The chemical problem at this site on the target, a Rieske domain-containing protein from Deuterostomia, is that its surface is so mixed. The target's strands expose aromatic, charged and polar residues (K85, Y86, Y97, Q98, K114), while its loops present histidines (H60, H84) and nonpolar residues (I100, L102, P105, P109). A binder has to cover the greasy parts without leaving buried polar groups short of partners.

Target sequence: MEASAQDPTSASSASSEWVAIATEVELQEIGRKTALVSNRKITVFYRDRRFYAMDFHCYHAGGPLDVGNIEDINGISCIVCPWHKYKISLETGEGFYQSIDLKNPRRAPCWKSKGIKQRTHSVEVREGMVYVRLSTSDTKYESDYYYSKDYQQRMNFVKGVP

Starting binder, a 63-residue minibinder: MSRQVRRFLRQYRKFLRALEKLKRDGKPTEEEIERVYNKYQYPLANHLPEDELRKIIKEVLGR

All structures and binding changes here are a model's predictions, not observations. At the start, the binder's helix 1 lay against the target's I100, L102 and P105, while binder residues 41 to 50 ran along the histidines and strands. Each variant was built on, and compared with, the best design up to that point, called the template.

The sequence containing Y42W+E50M was predicted to bind the target more loosely. The binder's loop residue Y42 had rested against the target's H60, A61 and H84, and tryptophan kept only H84. In helix 4, E50 had hydrogen-bonded to the target's Y86 and formed a salt bridge with K114, neither of which methionine could reproduce. The binder's N46 also lost its backbone hydrogen bond to the target's Q98. Either substitution could have been responsible.

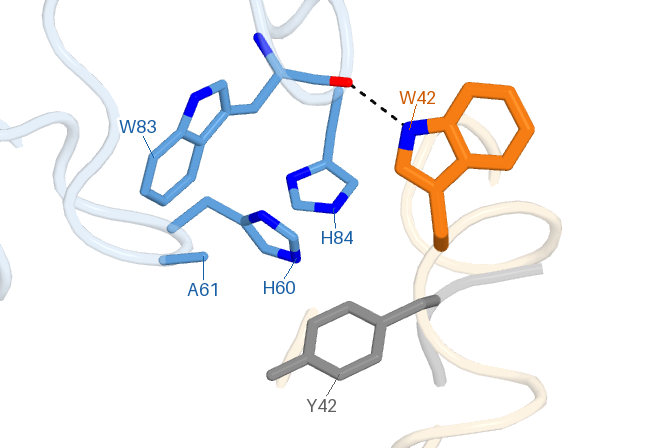
Y42W beside the target's H60, A61, W83 and H84, with the old side chain gray, the new one orange and target residues blue. Throughout, dashed lines are the polar contacts of just the one model drawn; a bond that most other predictions lack is treated as absent in the text.

In this model, A45G appeared to leave the binder better at binding the target. The alanine, in helix 3, had sat against the target's Y86, whereas glycine hardly reached it. Lost contact does not itself explain a gain, but removing the methyl group may have eased crowding or let the backbone settle more comfortably. This became the template.

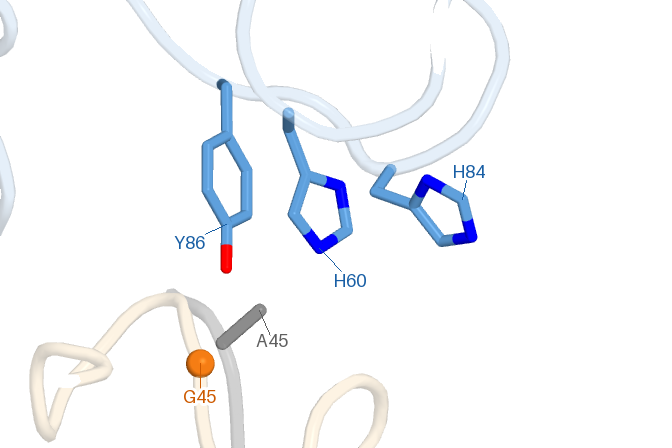
A45G with the target's H60, H84 and Y86.

Checked in silico, N46E+P49E looked like a downgrade. In the template, the side chain of N46 in helix 3 hydrogen-bonded to the target's K87 and H84 backbone, while its main chain paired with Q98. Glutamate lost all of this, plausibly because it is longer and lacks the amide's donor group. At loop position 49, glutamate touched the target's Y97 and K114 as proline had, without forming a salt bridge.

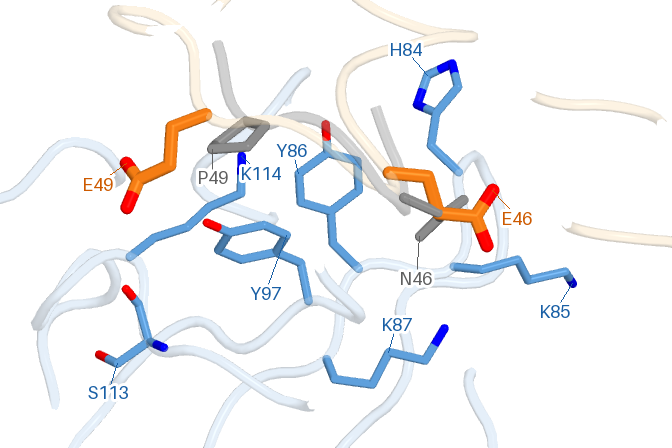
N46E+P49E among the target's H84, K85, Y86, K87, Y97, S113 and K114.

With P49L alone, predicted binding was about unchanged. Leucine took over proline's place against the target's Y97 and K114. New hydrogen bonds ran from the binder's G45 and H47 backbone to the target's K114 and I100, the binder's V5 traded I100 for P109, and the E50 salt bridge disappeared. These changes may have roughly cancelled, and the template kept its proline.

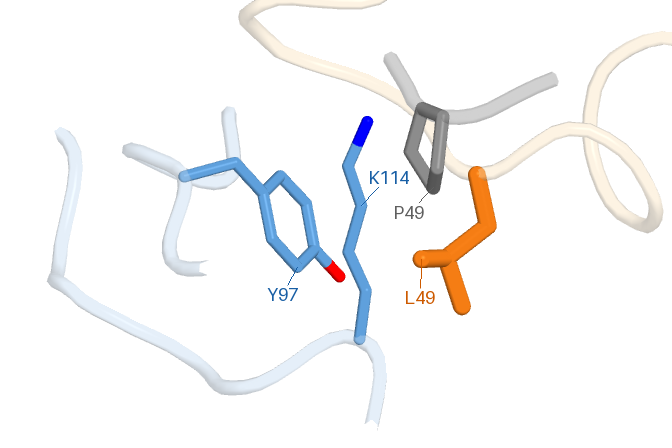
P49L next to the target's Y97 and K114.

H47Y+E50W appeared to leave the modelled binder much worse at binding. H47, in helix 3, had hydrogen-bonded to the target's Q98 backbone and leaned on I100. Tyrosine touched Q98, I100 and P109 but lost that bond, and W50 exchanged the target's Y86 and K114 for H60. The binder's Q41 and N46 lost hydrogen bonds too, suggesting that one or both larger rings had disturbed the neighboring polar contacts.

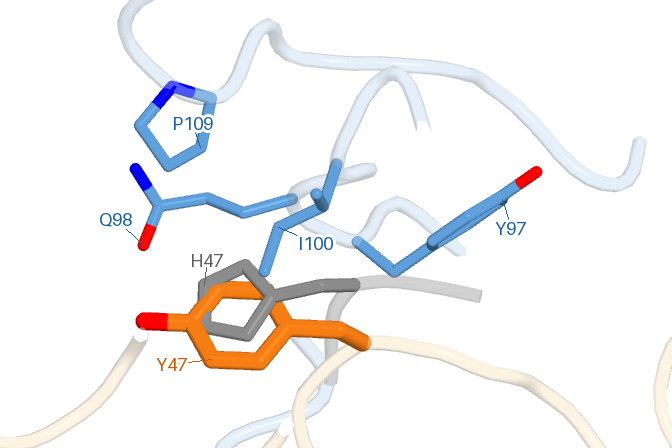
H47Y with the target's Y97, Q98, I100 and P109.

F8R looked like a large downgrade in silico. The phenylalanine in helix 1 had covered the target's I100 and L102. The model could not place the variant reliably, so its contacts are unknown, but a charged side chain would be expected to suit these hydrocarbon partners poorly.

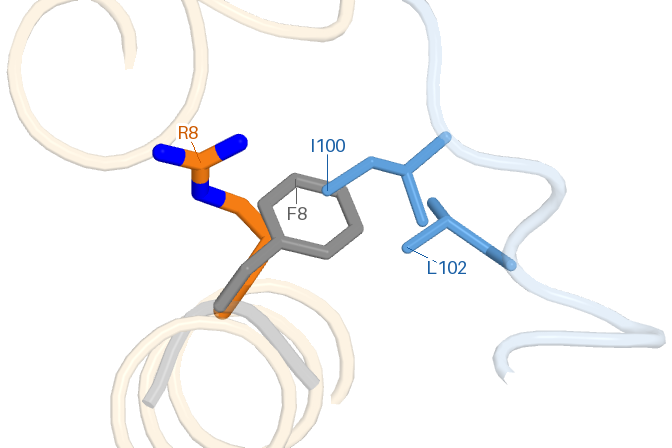
F8R near the target's I100 and L102.

The sequence carrying Y12F+L48F was predicted to hold the target less tightly. Position 12, in helix 1, touched the target's L102 with or without its hydroxyl. In the loop after helix 3, L48 had only grazed the target's Y97 and L102, and phenylalanine made fuller contact with L102. These contacts do not account for the decline.

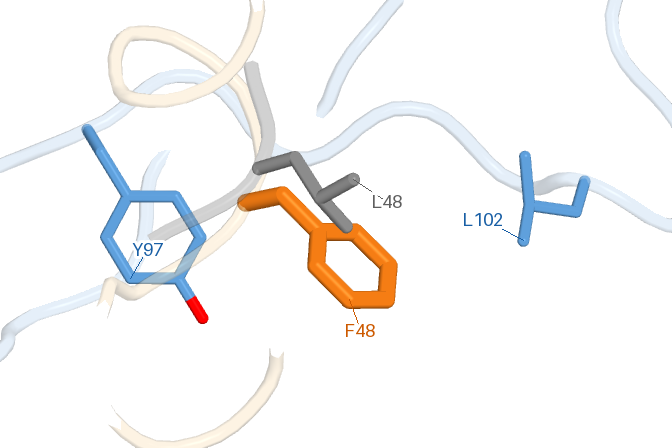
L48F beside the target's Y97 and L102.

In the model, Q4R+E50A left the binder far worse at binding. Q4, in helix 1, had merely brushed the target's Q98, while E50 had engaged Y86 and K114. Alanine cannot make glutamate's polar interactions, and both substitutions made the binder more positive opposite a site containing lysines. With no trustworthy placement for this variant, those explanations remain guesses.

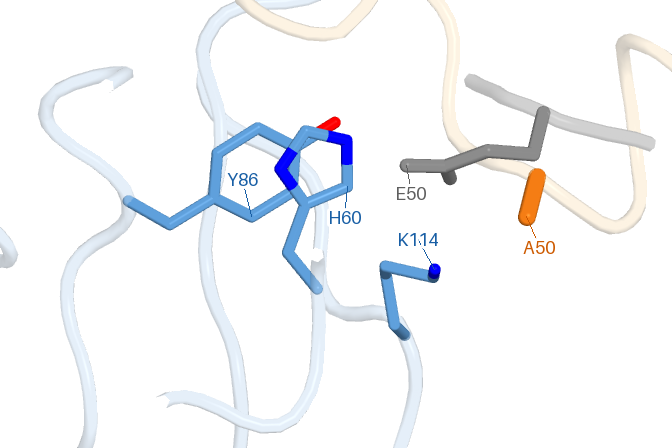
E50A with the target's H60, Y86 and K114.

N46S+E50D came out of the calculation as a downgrade. Both substitutions kept polar character but shortened the side chain. S46 lost the hydrogen bonds to the target's H84, K87 and Q98, and D50 had no lasting contact where glutamate had reached Y86 and K114. Similar chemistry apparently could not make up for reduced reach at one or both positions.

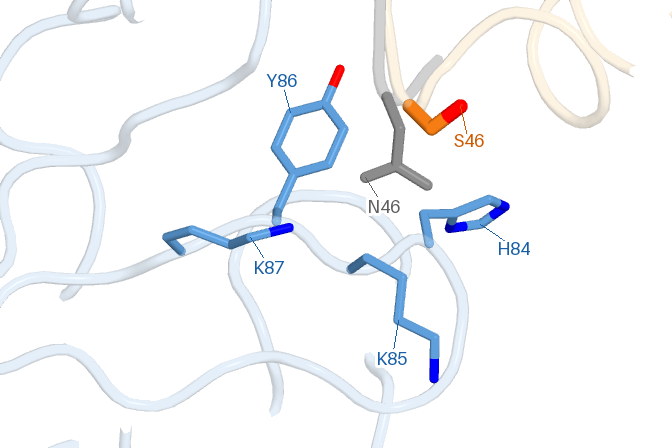
N46S among the target's H84, K85, Y86 and K87.

The F8L+N46L sequence was predicted to bind more weakly. L8 still touched the target's I100 and L102. L46 preserved the main-chain pairing with the target's Q98, but its hydrocarbon side chain could not hydrogen-bond to H84 or K87. That loss is a plausible cost, although this pair did not separate it from the effect of a smaller residue at position 8.

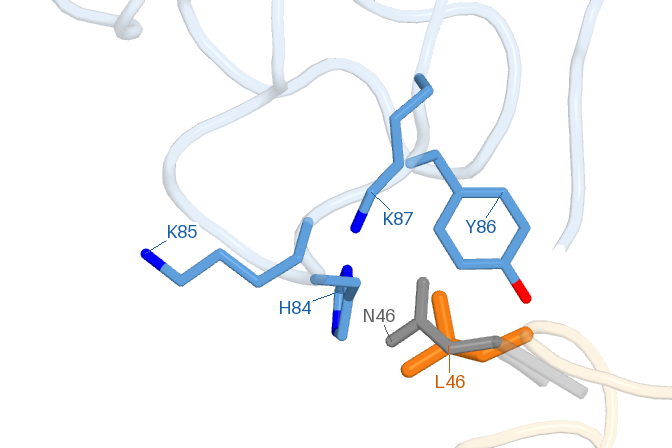
N46L with the target's H84, K85, Y86 and K87.

G45Y+L48F appeared to make the modelled binder much worse at binding. Where glycine had scarcely met the target's Y86, tyrosine pressed against Y86 and K114 and hydrogen-bonded to K114, while F48 made only glancing contacts. The binder's E50 switched its salt bridge from the target's K114 to K117 and ended up near the like-charged E142. The added bulk may have forced this segment into a less favorable position.

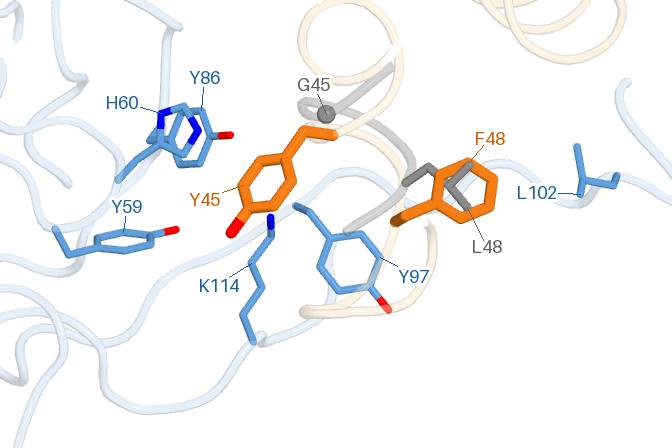
G45Y+L48F with the target's Y59, H60, Y86, Y97, L102 and K114.

G45F by itself looked like a major downgrade in silico. The ring added contact with the target's H60 and Y86, and the binder's L48 closed in on L102. Still, glycine had beaten alanine and both aromatic variants had fared far worse, so the simplest inference is that position 45 had little room for a side chain.

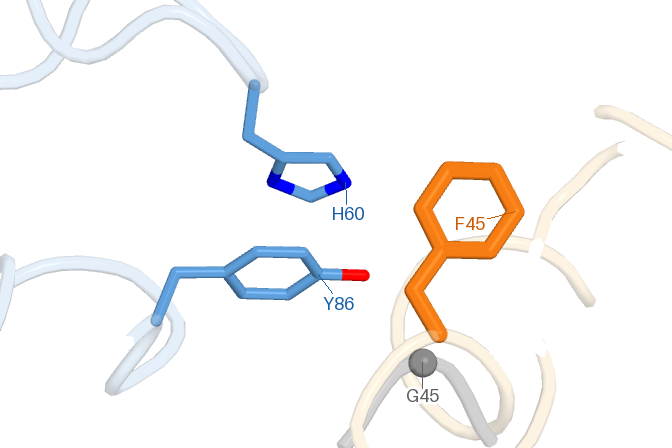
G45F beside the target's H60 and Y86.

With F8L alone, the binder was predicted to bind more loosely. Leucine kept the same partners, the target's I100 and L102, but presumably covered them less well than a broad, flat ring. Since this substitution was costly by itself, the earlier F8L+N46L result could not be pinned on N46L.

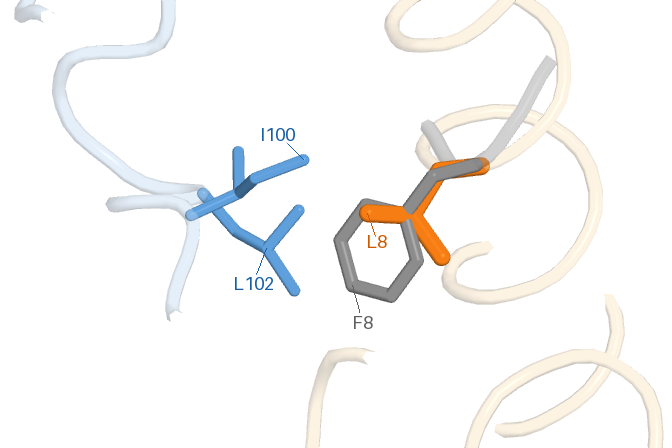
F8L next to the target's I100 and L102.

In this model, F8M+H47K appeared to leave the binder far worse at binding. It removed both rings that had lain against the target's I100, including the histidine bonded to the Q98 backbone. Flexible chains, one of them charged, may have been poor replacements, but the predicted arrangement was too uncertain to show what either did.

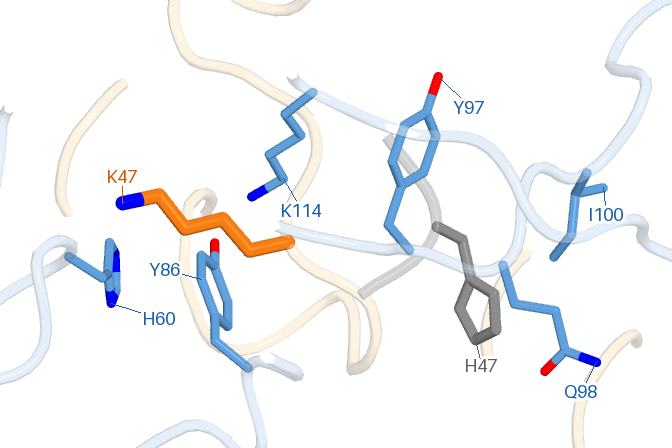
H47K, with the variant laid onto the earlier design's pose, near the target's H60, Y86, Y97, Q98, I100 and K114.

Checked in silico, L9Y+P49L looked like an upgrade. In helix 1, L9 had touched the target's P105, whereas tyrosine lay against I100 and L102, joining F8 on that nonpolar patch. L49 kept the target's Y97 and K114, the binder's H47 gained a main-chain hydrogen bond with I100, and the E50 salt bridge was lost again. Because P49L alone had been about neutral on the same template, L9Y probably supplied the gain, though it may have needed its partner. Both substitutions went into the new template.

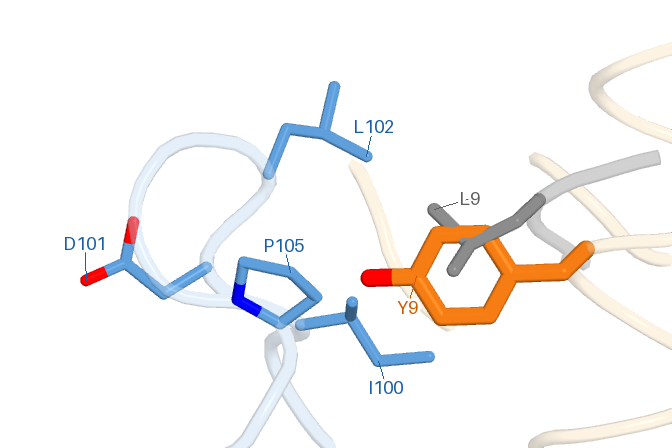
L9Y with the target's I100, D101, L102 and P105.

The sequence containing I56W was predicted to bind far more loosely. I56, in helix 4, had been only just within reach of the target's L102, and tryptophan made no consistent target contact. So small an interface change explains little, and the large ring may instead have upset the packing of the binder's own helices.

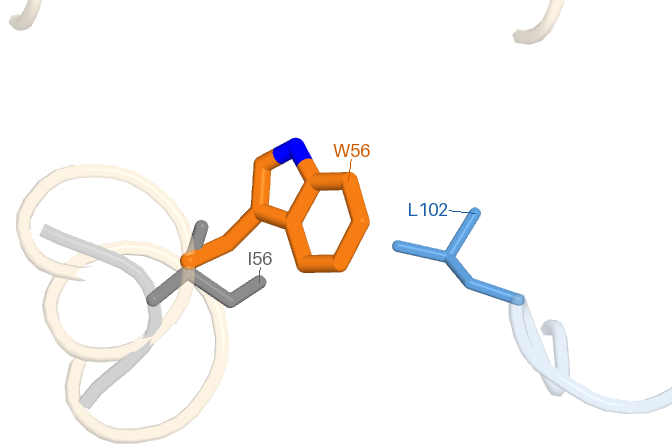
I56W and the target's L102.

The best design overall was therefore L9Y+A45G+P49L, with a confidently modelled interface and predicted binding far better than that of the starting binder.

Final sequence: MSRQVRRFYRQYRKFLRALEKLKRDGKPTEEEIERVYNKYQYPLGNHLLEDELRKIIKEVLGR

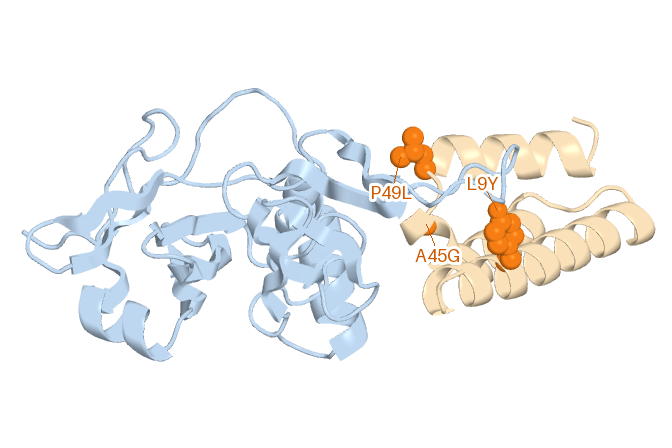
The whole final complex, with the target pale blue, the binder pale orange and side chains that differ from the start as orange spheres.

For this target, the predictions favored broad nonpolar coverage of its I100 and L102. The binder's F8 and Y9 supplied aromatic faces there, supported by V5, Y12 and L48. At position 8, leucine did worse than phenylalanine, and arginine far worse.

Along the target's strands, they favored a close approach, with glycine at binder position 45 and hydrogen bonds from N46 and H47 to the backbone of the target's H84, Q98 and I100. The binder's Q41 and Y42 held the target's H60 and H84 alongside. N46 and H47 look worth keeping, though neither was replaced in isolation. Position 49 accepted proline or leucine against the target's Y97 and K114. Every variant replacing the binder's E50 did worse, but each carried another substitution, and the best design managed without its salt bridge.

The things to avoid, on these predictions, were charge at binder position 8, aromatic bulk at 45 and tryptophan at 56, with weaker evidence against phenylalanine at 48. Added contact looked useful on the target's nonpolar loop, but not where it risked crowding the binder's approach to the target's Y86 and the nearby backbone.